Interviewer: An arginine juts from a helix at this site, next to a patch of leucines. The target is a bacterial glycosyltransferase 2-like domain-containing protein: MVKLSVVVITRNEALNIDAALKSVSWADEIVVVDCGSTDDTTKLARRHTKRVSHRKWRGYGSQKDYATQIASNNWVLSLDADEQISTELANEIQTLLSDTPPYDGYRIPRTTRYLDRWIRTTDWYPDYQLRLYDRRVASWNRKAVHESVCVTGLVGQLRHAIRHYPYPDLSSHLSTIDRYTTLAATEWFEQGRRVGVLDLVLHPLVAFLRNYLLRLGCAQGIPGLIVSLMNAYYVFLKHAKLWEQRKQRKT

The ranked series of variants starts from this 68-residue minibinder: MSLRERLRVALRLYYAVAPYLTRAERAERTPSERRRDFRRFLRRARRRIGPRELPLAILFYVIANQPD

Predicted complex (target, then binder):
Amino acid sequence: MVKLSVVVITRNEALNIDAALKSVSWADEIVVVDCGSTDDTTKLARRHTKRVSHRKWRGYGSQKDYATQIASNNWVLSLDADEQISTELANEIQTLLSDTPPYDGYRIPRTTRYLDRWIRTTDWYPDYQLRLYDRRVASWNRKAVHESVCVTGLVGQLRHAIRHYPYPDLSSHLSTIDRYTTLAATEWFEQGRRVGVLDLVLHPLVAFLRNYLLRLGCAQGIPGLIVSLMNAYYVFLKHAKLWEQRKQRKT
Amino acid sequence: MSLRERLRVALRLYYAVAPYLTRAERAERTPSERRRDFRRFLRRARRRIGPRELPLAILFYVIANQPD
């Protein structure tokens, strides 16, 4: 039987952290790394584990890498503070770890709770996340954004999904789109990417058609329509912000 | 064969043979990898459907796999 450490990085997740940690109460160890919560996050986390430490924020990848390093066991599950492990996924992981796992890391699908529905369509599903790994052959990249795990060995997949709770309402979703499109457009600008009028029209249209029709967002009612429109808006805004940055540079 | 029937055949093919790519995977593929993946899809599609349905299957592939 392989022992498992669950690692959680957090800041100001008092509304989510208790449910997240409860969902992994079956793990051999839970480690929480806080980066300066001002709400009840750390008090709530201590109800579930004594392993609650503070670390100055150095980016998502760096924080997750640190949390992995201070874990006691070689096998690690990385869980975000706004995520939960379903009973089905917990059983799948425990069965896998009852013997030596055949792969060195595992991609896990993720479903998002949005407008009172689990999204299992669009680009938002299966949204594979490499979250279960042998830390001896894995590491997080240390980029400030776009964090990912690199596994030097074989990578498998699990069937059951992580439950993700990122957006309590539409306003919070729009705020995230605004922030991330600025970051993404800036990255494109620094890479020298160009943008024209056709990019502003065609890329969002393709994104909507992919999400709503081909990825079956239409099967999830009004929430599926909204996700598909929001994904198209993200693509539009990213290109529009690139155009804006390139216009400003020419001055 | 009607347009509706051709659409249905092309969609069934797309779901049967096209790879699923995440948003990150669509963004990170090189032009060479995109061409190789497309040629593989085309080869598999040509074995399964006729020339009247193939353009729609190609359209679905392009929409599904276009980087943002």
């Amino acid at each position: 039987m392989v022992k498992l450490s669950v690692v959680v990085i957090t800041r100001n997740e008092a509304l989510n952290i208790d449910a997240a940690l409860k969902s992994v109460s079956w793990a051999d160890e839970i480690v929480v790394v806080d980066c300066g919560s001002t709400d009840d996050t750390t008090k709530l986390a201590r109800r579930h584990t004594k392993r609650v430490s503070h670390r100055k924020w150095r980016g998502y990848g760096s924080q997750k890498d640190y949390a992995t390093q201070i874990a006691s066991n070689n096998w690690v599950l990385s869980l975000d503070a706004d995520e939960q492990i379903s009973t089905e996924l917990a059983n799948e992981i425990q069965t896998l770890l009852s013997d030596t796992p055949p792969y060195d890391g595992y991609r896990i699908p993720r479903t998002t709770r949005y407008l009172d529905r689990w999204i299992r369509t669009t680009d938002w599903y299966p949204d594979y996340q490499l979250r279960l790994y042998d830390r001896r052959v894995a590491s997080w990249n240390r980029k400030a954004v776009h964090e990912s795990v690199c596994v030097t060995g074989l990578v498998g997949q699990l069937r059951h999904a992580i439950r993700h709770y990122p957006y309590p309402d539409l306003s919070s979703h729009l705020s995230t789109i605004d922030r991330y499109t600025t970051l993404a457009a800036t990255e494109w600008f620094e890479q020298g990417r160009r943008v024209g009028v056709l990019d502003l029209v065609l890329h969002p249209l393709v994104a909507f058609l992919r999400n709503y029709l081909l990825r079956l967002g239409c099967a999830q009612g009004i929430p599926g329509l909204i996700v598909s429109l929001m994904n198209a808006y993200y693509v539009f805004l990213k290109h529009a912000k690139l155009w804006e940055q390139r216009k400003q540079r020419k001055t | 064969m009607s347009l509706r029937e051709r659409l249905r055949v092309a969609l069934r093919l797309y779901y049967a043979v096209a790879p699923y790519l995440t948003r990150a995977e669509r963004a990170e593929r090189t032009p060479s990898e995109r061409r190789r993946d497309f040629r593989r899809f085309l080869r598999r599609a040509r074995r399964r459907i006729g020339p009247r349905e193939l353009p729609l299957a190609i359209l679905f592939y392009v929409i599904a796999n276009q980087p943002d």

How do the two meet?

Designer: That arginine is the target's R210, and the binder's R26, I63 and D68 gather around it. The binder's fourth helix lies against target L209 and L214. All structures and binding effects here come from computation, not measurement.

Interviewer: Does the opening replacement, R26->K, impair binding?

Designer: Yes, predicted binding is impaired. In the binder's second helix, R26 forms a salt bridge with target D123 and rests against R210. Lysine does neither, yet stays near the target's positive R210 and R215, so it probably keeps the repulsion without the compensation. Elsewhere, binder Y20 gains a hydrogen bond, L21 loses one, and I63 leaves target L209.

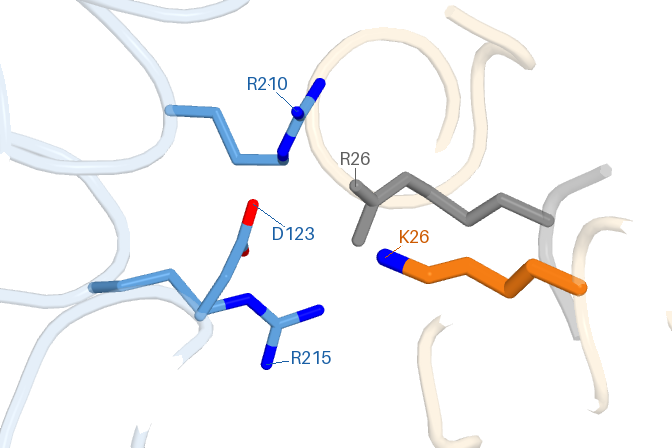
R26->K beside target D123, R210 and R215, with the old side chain gray, the new one orange and target residues blue. Here and below, any dashes link polar atoms that lie close in one sampled model; the description keeps to bonds found in a majority of the models.

Interviewer: Would the R23->P variant bind less well than the parent sequence?

Designer: No, it is predicted to bind better. R23, also in the second helix, only grazes target Y234, whereas proline settles against target D123. Proline often suits the start of a helix, and may steady this one. It joins the parent sequence.

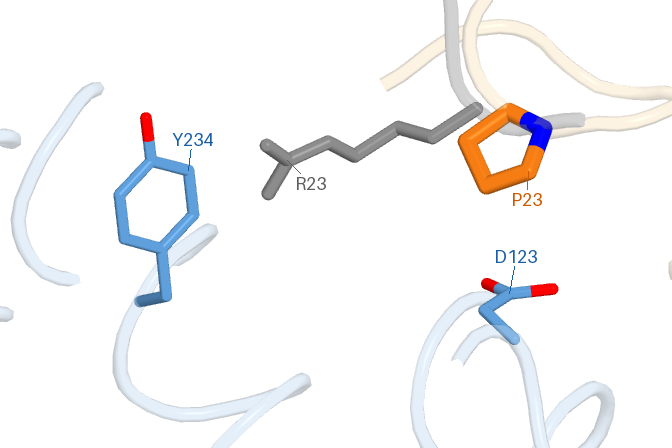
R23->P with target D123 and Y234.

Interviewer: Rate F60->K as positive, negative or null for affinity.

Designer: Strongly negative, by prediction. F60, in the fourth helix, leans on target L214. Lysine still reaches that leucine, but a charged, flexible chain is presumably a poor substitute for a nonpolar ring. New contacts elsewhere, including a salt bridge from binder E25 to target R107, do not make up for it.

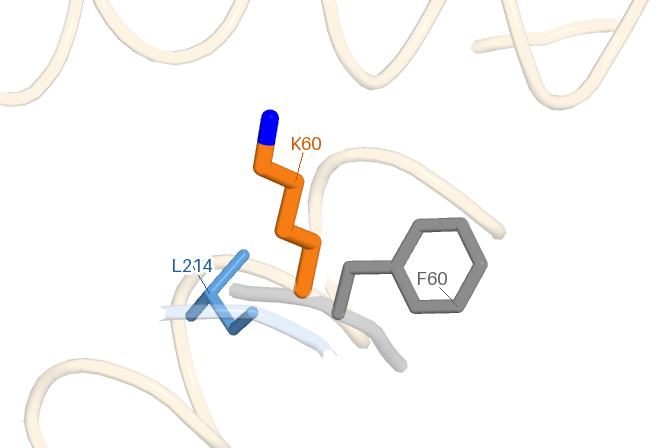
F60->K with target L214.

Interviewer: Is D68->L favourable or unfavourable for binding?

Designer: Very unfavourable in the model. The binder's terminal aspartate pairs with target R210, touches V235 and hydrogen-bonds to H203 through its backbone. With leucine, the binder has no reliable placement. Losing the negative charge beside R210 is a plausible cause.

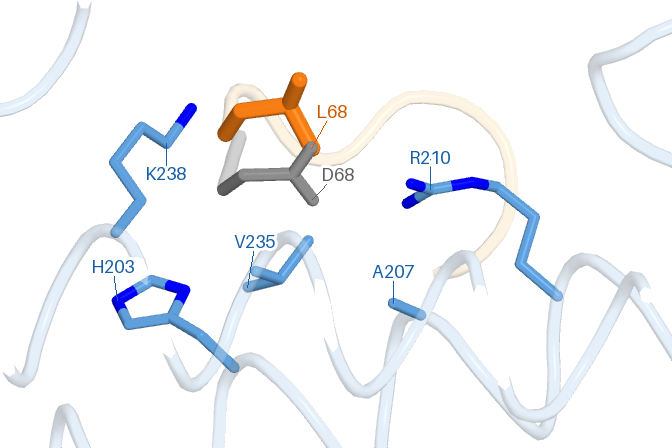
D68->L with target H203, A207, R210, V235 and K238.

Interviewer: Does D68->F impair binding?

Designer: Yes, it is expected to. The ring lies against target W188, H203 and H239, its backbone bonds to R210, and binder Y20 and T22 pick up contacts. Apparently none of this repays the lost salt bridge.

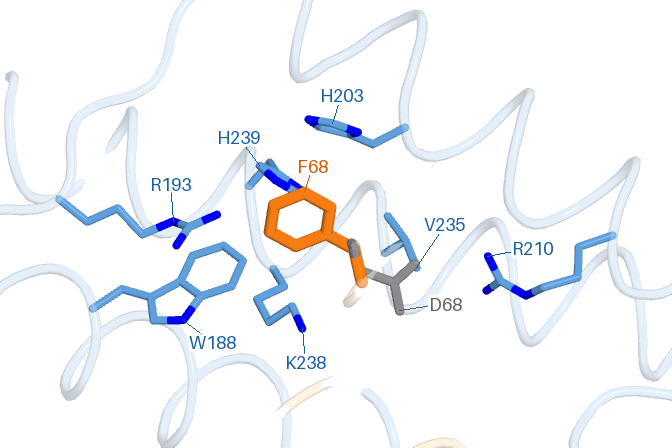
D68->F among target residues including W188, H203, R210 and H239.

Interviewer: Would L21->Q bind less well than the parent sequence?

Designer: No, about as well, the prediction says. Neither residue makes lasting contact with the target from this binder loop. The parent sequence keeps leucine.

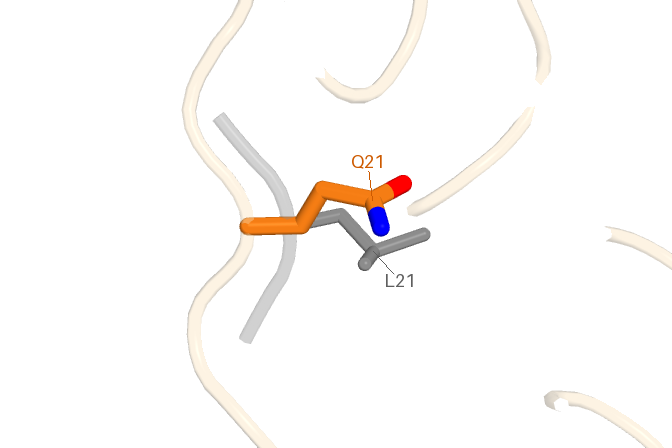
L21->Q, with no target residue near enough to draw.

Interviewer: How would you rate D68->I for affinity?

Designer: Negative, with a large predicted drop. Isoleucine cannot reproduce aspartate's pairing with target R210, and no dependable bound arrangement emerges. As with leucine, the missing charge is the likely problem.

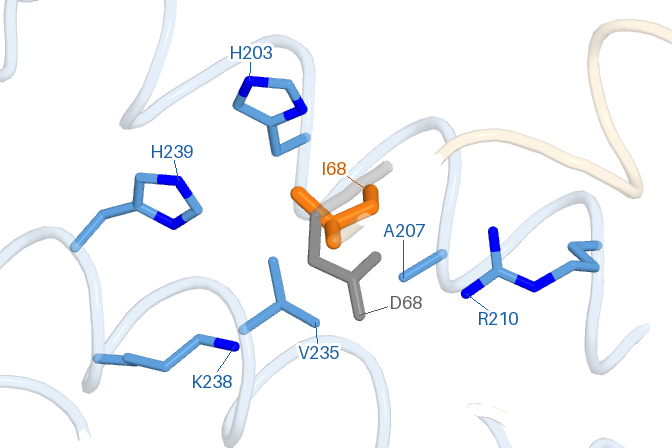
D68->I among target residues including H203, R210, V235 and H239.

Interviewer: State whether P67->Q is favourable or unfavourable.

Designer: Unfavourable, as computed. Proline in the binder's tail only brushes target H203. Glutamine makes a backbone hydrogen bond to that histidine, but binder D68 loses its own. Proline's stiffness may help hold the aspartate in place.

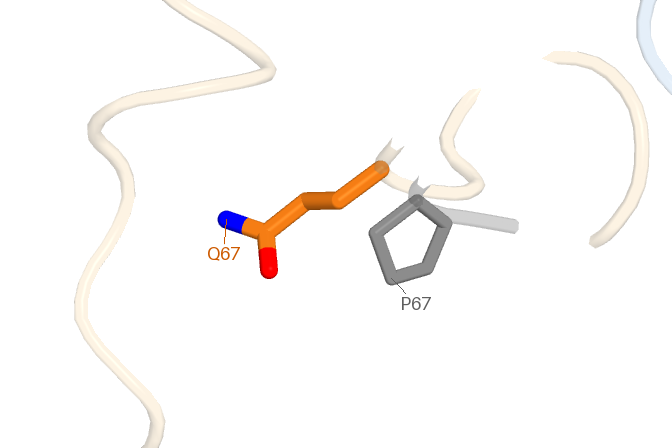
P67->Q, with no target residue within drawing range.

Interviewer: Does F60->R impair binding?

Designer: Yes, predicted binding suffers badly. The ring against target L214 is gone, and the binder cannot be placed with any certainty. As with lysine, charge seems ill suited to this leucine patch.

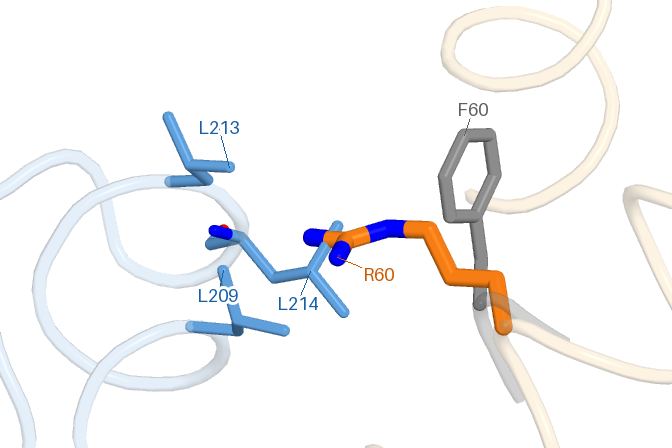
F60->R laid onto the parent sequence's pose, with target L209, L213 and L214.

Interviewer: Would R26->Y bind less well than the parent sequence?

Designer: Yes, far less well in the prediction. Tyrosine cannot replace arginine's salt bridge to target D123, and no trustworthy pose appears. Since lysine also falls short, the position probably needs arginine's reach and flat, charged tip, which can meet D123 while resting on target R210.

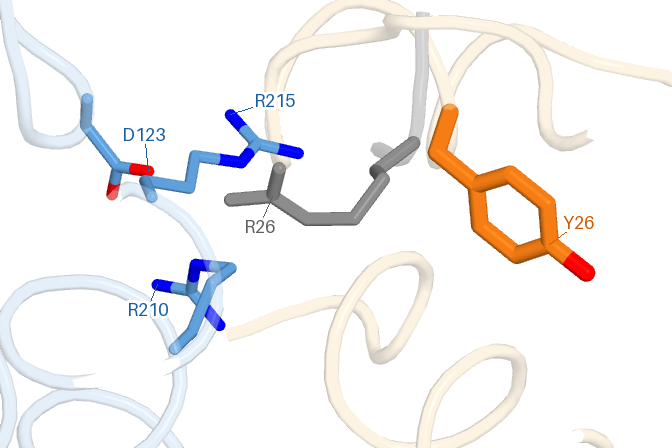
R26->Y with target D123, R210 and R215.

Interviewer: Positive, negative or null for Y20->R?

Designer: Positive for predicted affinity. In the loop after the first helix, tyrosine bonds to the backbone of target Y125 and touches P126 and R215. Arginine gives up P126, keeps the others and adds a bond to the target's T122 backbone, while binder Y14 gains one to R215. These bonds may outweigh the repulsion from R215. The replacement is carried forward.

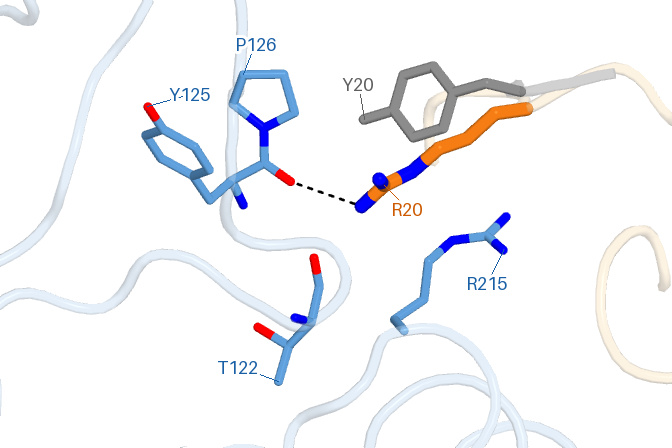
Y20->R with target T122, Y125, P126 and R215.

Interviewer: Is this round's R39->D favourable or unfavourable?

Designer: Neither; it looks neutral in the model. Neither side chain engages the target consistently from the binder's third helix, which may be why reversing the charge matters so little. R39 stays.

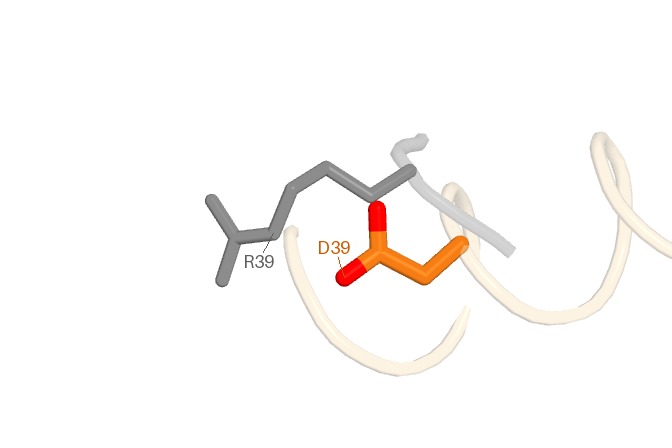
R39->D, with no target residue close enough to show.

Interviewer: Does F60->Y impair binding?

Designer: Yes, modelled binding is weaker. Tyrosine still rests on target L214, but binder Y14 loses its hydrogen bond to target R215. Keeping a ring costs less than introducing a charge, though even a hydroxyl seems unwelcome here.

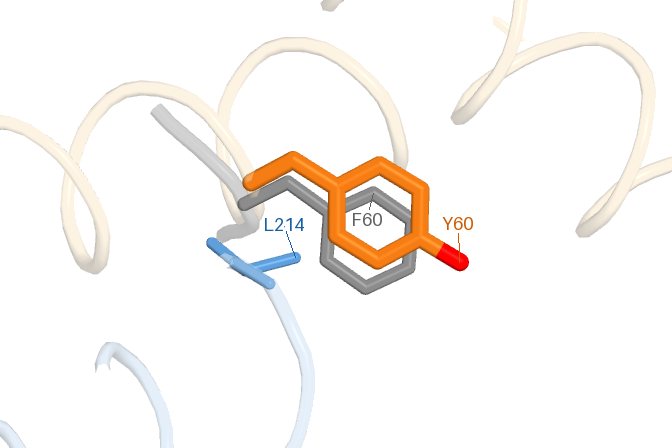
F60->Y with target L214.

Interviewer: Would A64->G bind less well than the parent sequence?

Designer: No, it is expected to bind better. Alanine in the fourth helix only skims target R210, L214 and R215. Glycine makes a backbone hydrogen bond to R215, perhaps because dropping the methyl allows a closer approach. Binder Y14 also comes against target L214, although R20 loses its bond to target T122 and binder Q66 leaves target V206. Glycine enters the parent sequence.

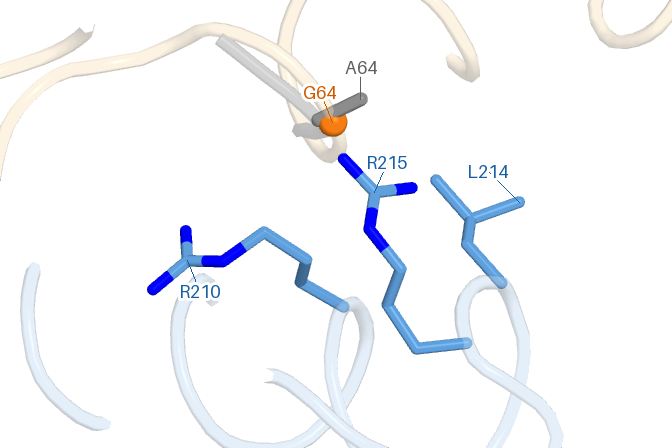
A64->G with target R210, L214 and R215.

Interviewer: Rate Q66->F for affinity.

Designer: Null, most likely, going by the prediction. Glutamine in the binder's tail hardly reaches target R210. Phenylalanine lies against target H203 and V206, and its backbone bonds to R210. Binder R20 regains its bond to target T122, while binder I63 loses its own to R210. The gains and loss may cancel, and Q66 stays.

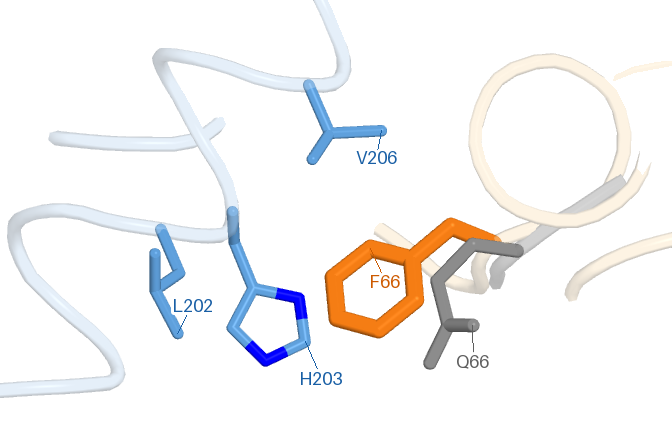
Q66->F with target L202, H203 and V206.

Interviewer: State whether F60->N is favourable or unfavourable.

Designer: Unfavourable, by a wide computed margin. Like phenylalanine, asparagine touches target L214, and it adds hydrogen bonds to that residue's backbone and to target R215, but the binder sits differently. Polar bonds apparently cannot stand in for the large nonpolar ring.

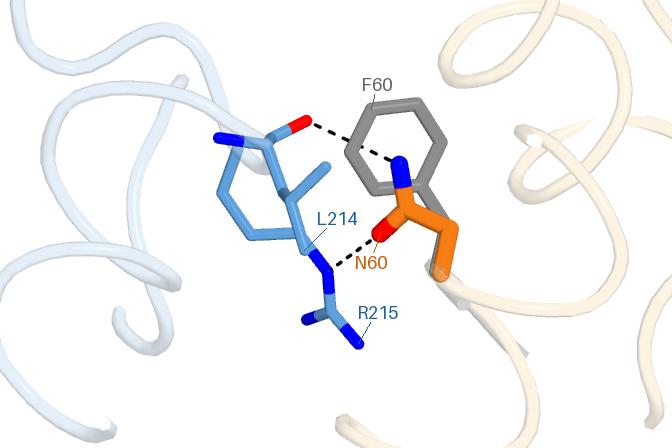
F60->N with target L214 and R215, the old binder laid onto the new pose.

Interviewer: Which design ranks best overall?

Designer: The one carrying R23->P + Y20->R + A64->G. It is predicted to bind far better than the start, with a confidently modelled interface. Its sequence is: MSLRERLRVALRLYYAVAPRLTPAERAERTPSERRRDFRRFLRRARRRIGPRELPLAILFYVIGNQPD

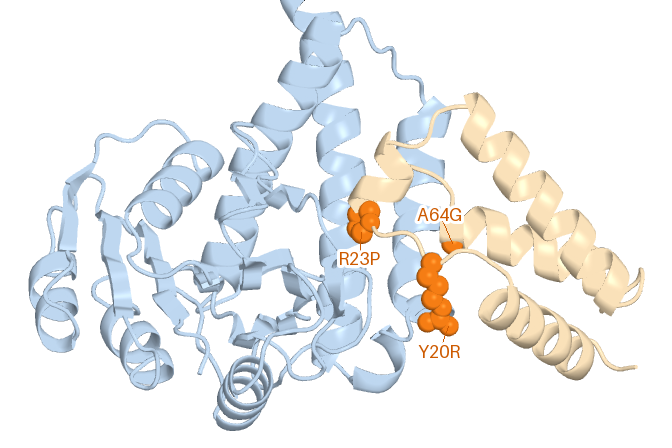
The whole final complex, target pale blue and binder pale orange, with side chains that differ from the start as orange spheres.

Interviewer: What does this target want from a binder?

Designer: The predictions favour a nonpolar centre, with binder F60, I63 and Y14 against target L214, and I63 also reaching L209 and R210. Binder Y15 bonds to the L214 backbone. Of these binder positions only 60 is varied, and there phenylalanine beats every charged or polar alternative tried.

Around that centre, they favour salt bridges from binder R26 to target D123 and from binder D68 to target R210. They also prefer proline at binder positions 23 and 67, glycine at 64 beside target R215, and arginine at 20, although its contacts do not persist in the final model.

They argue against lysine or tyrosine at 26, a hydrophobic residue at 68, and added polarity at 60, even when the replacement brings new contacts.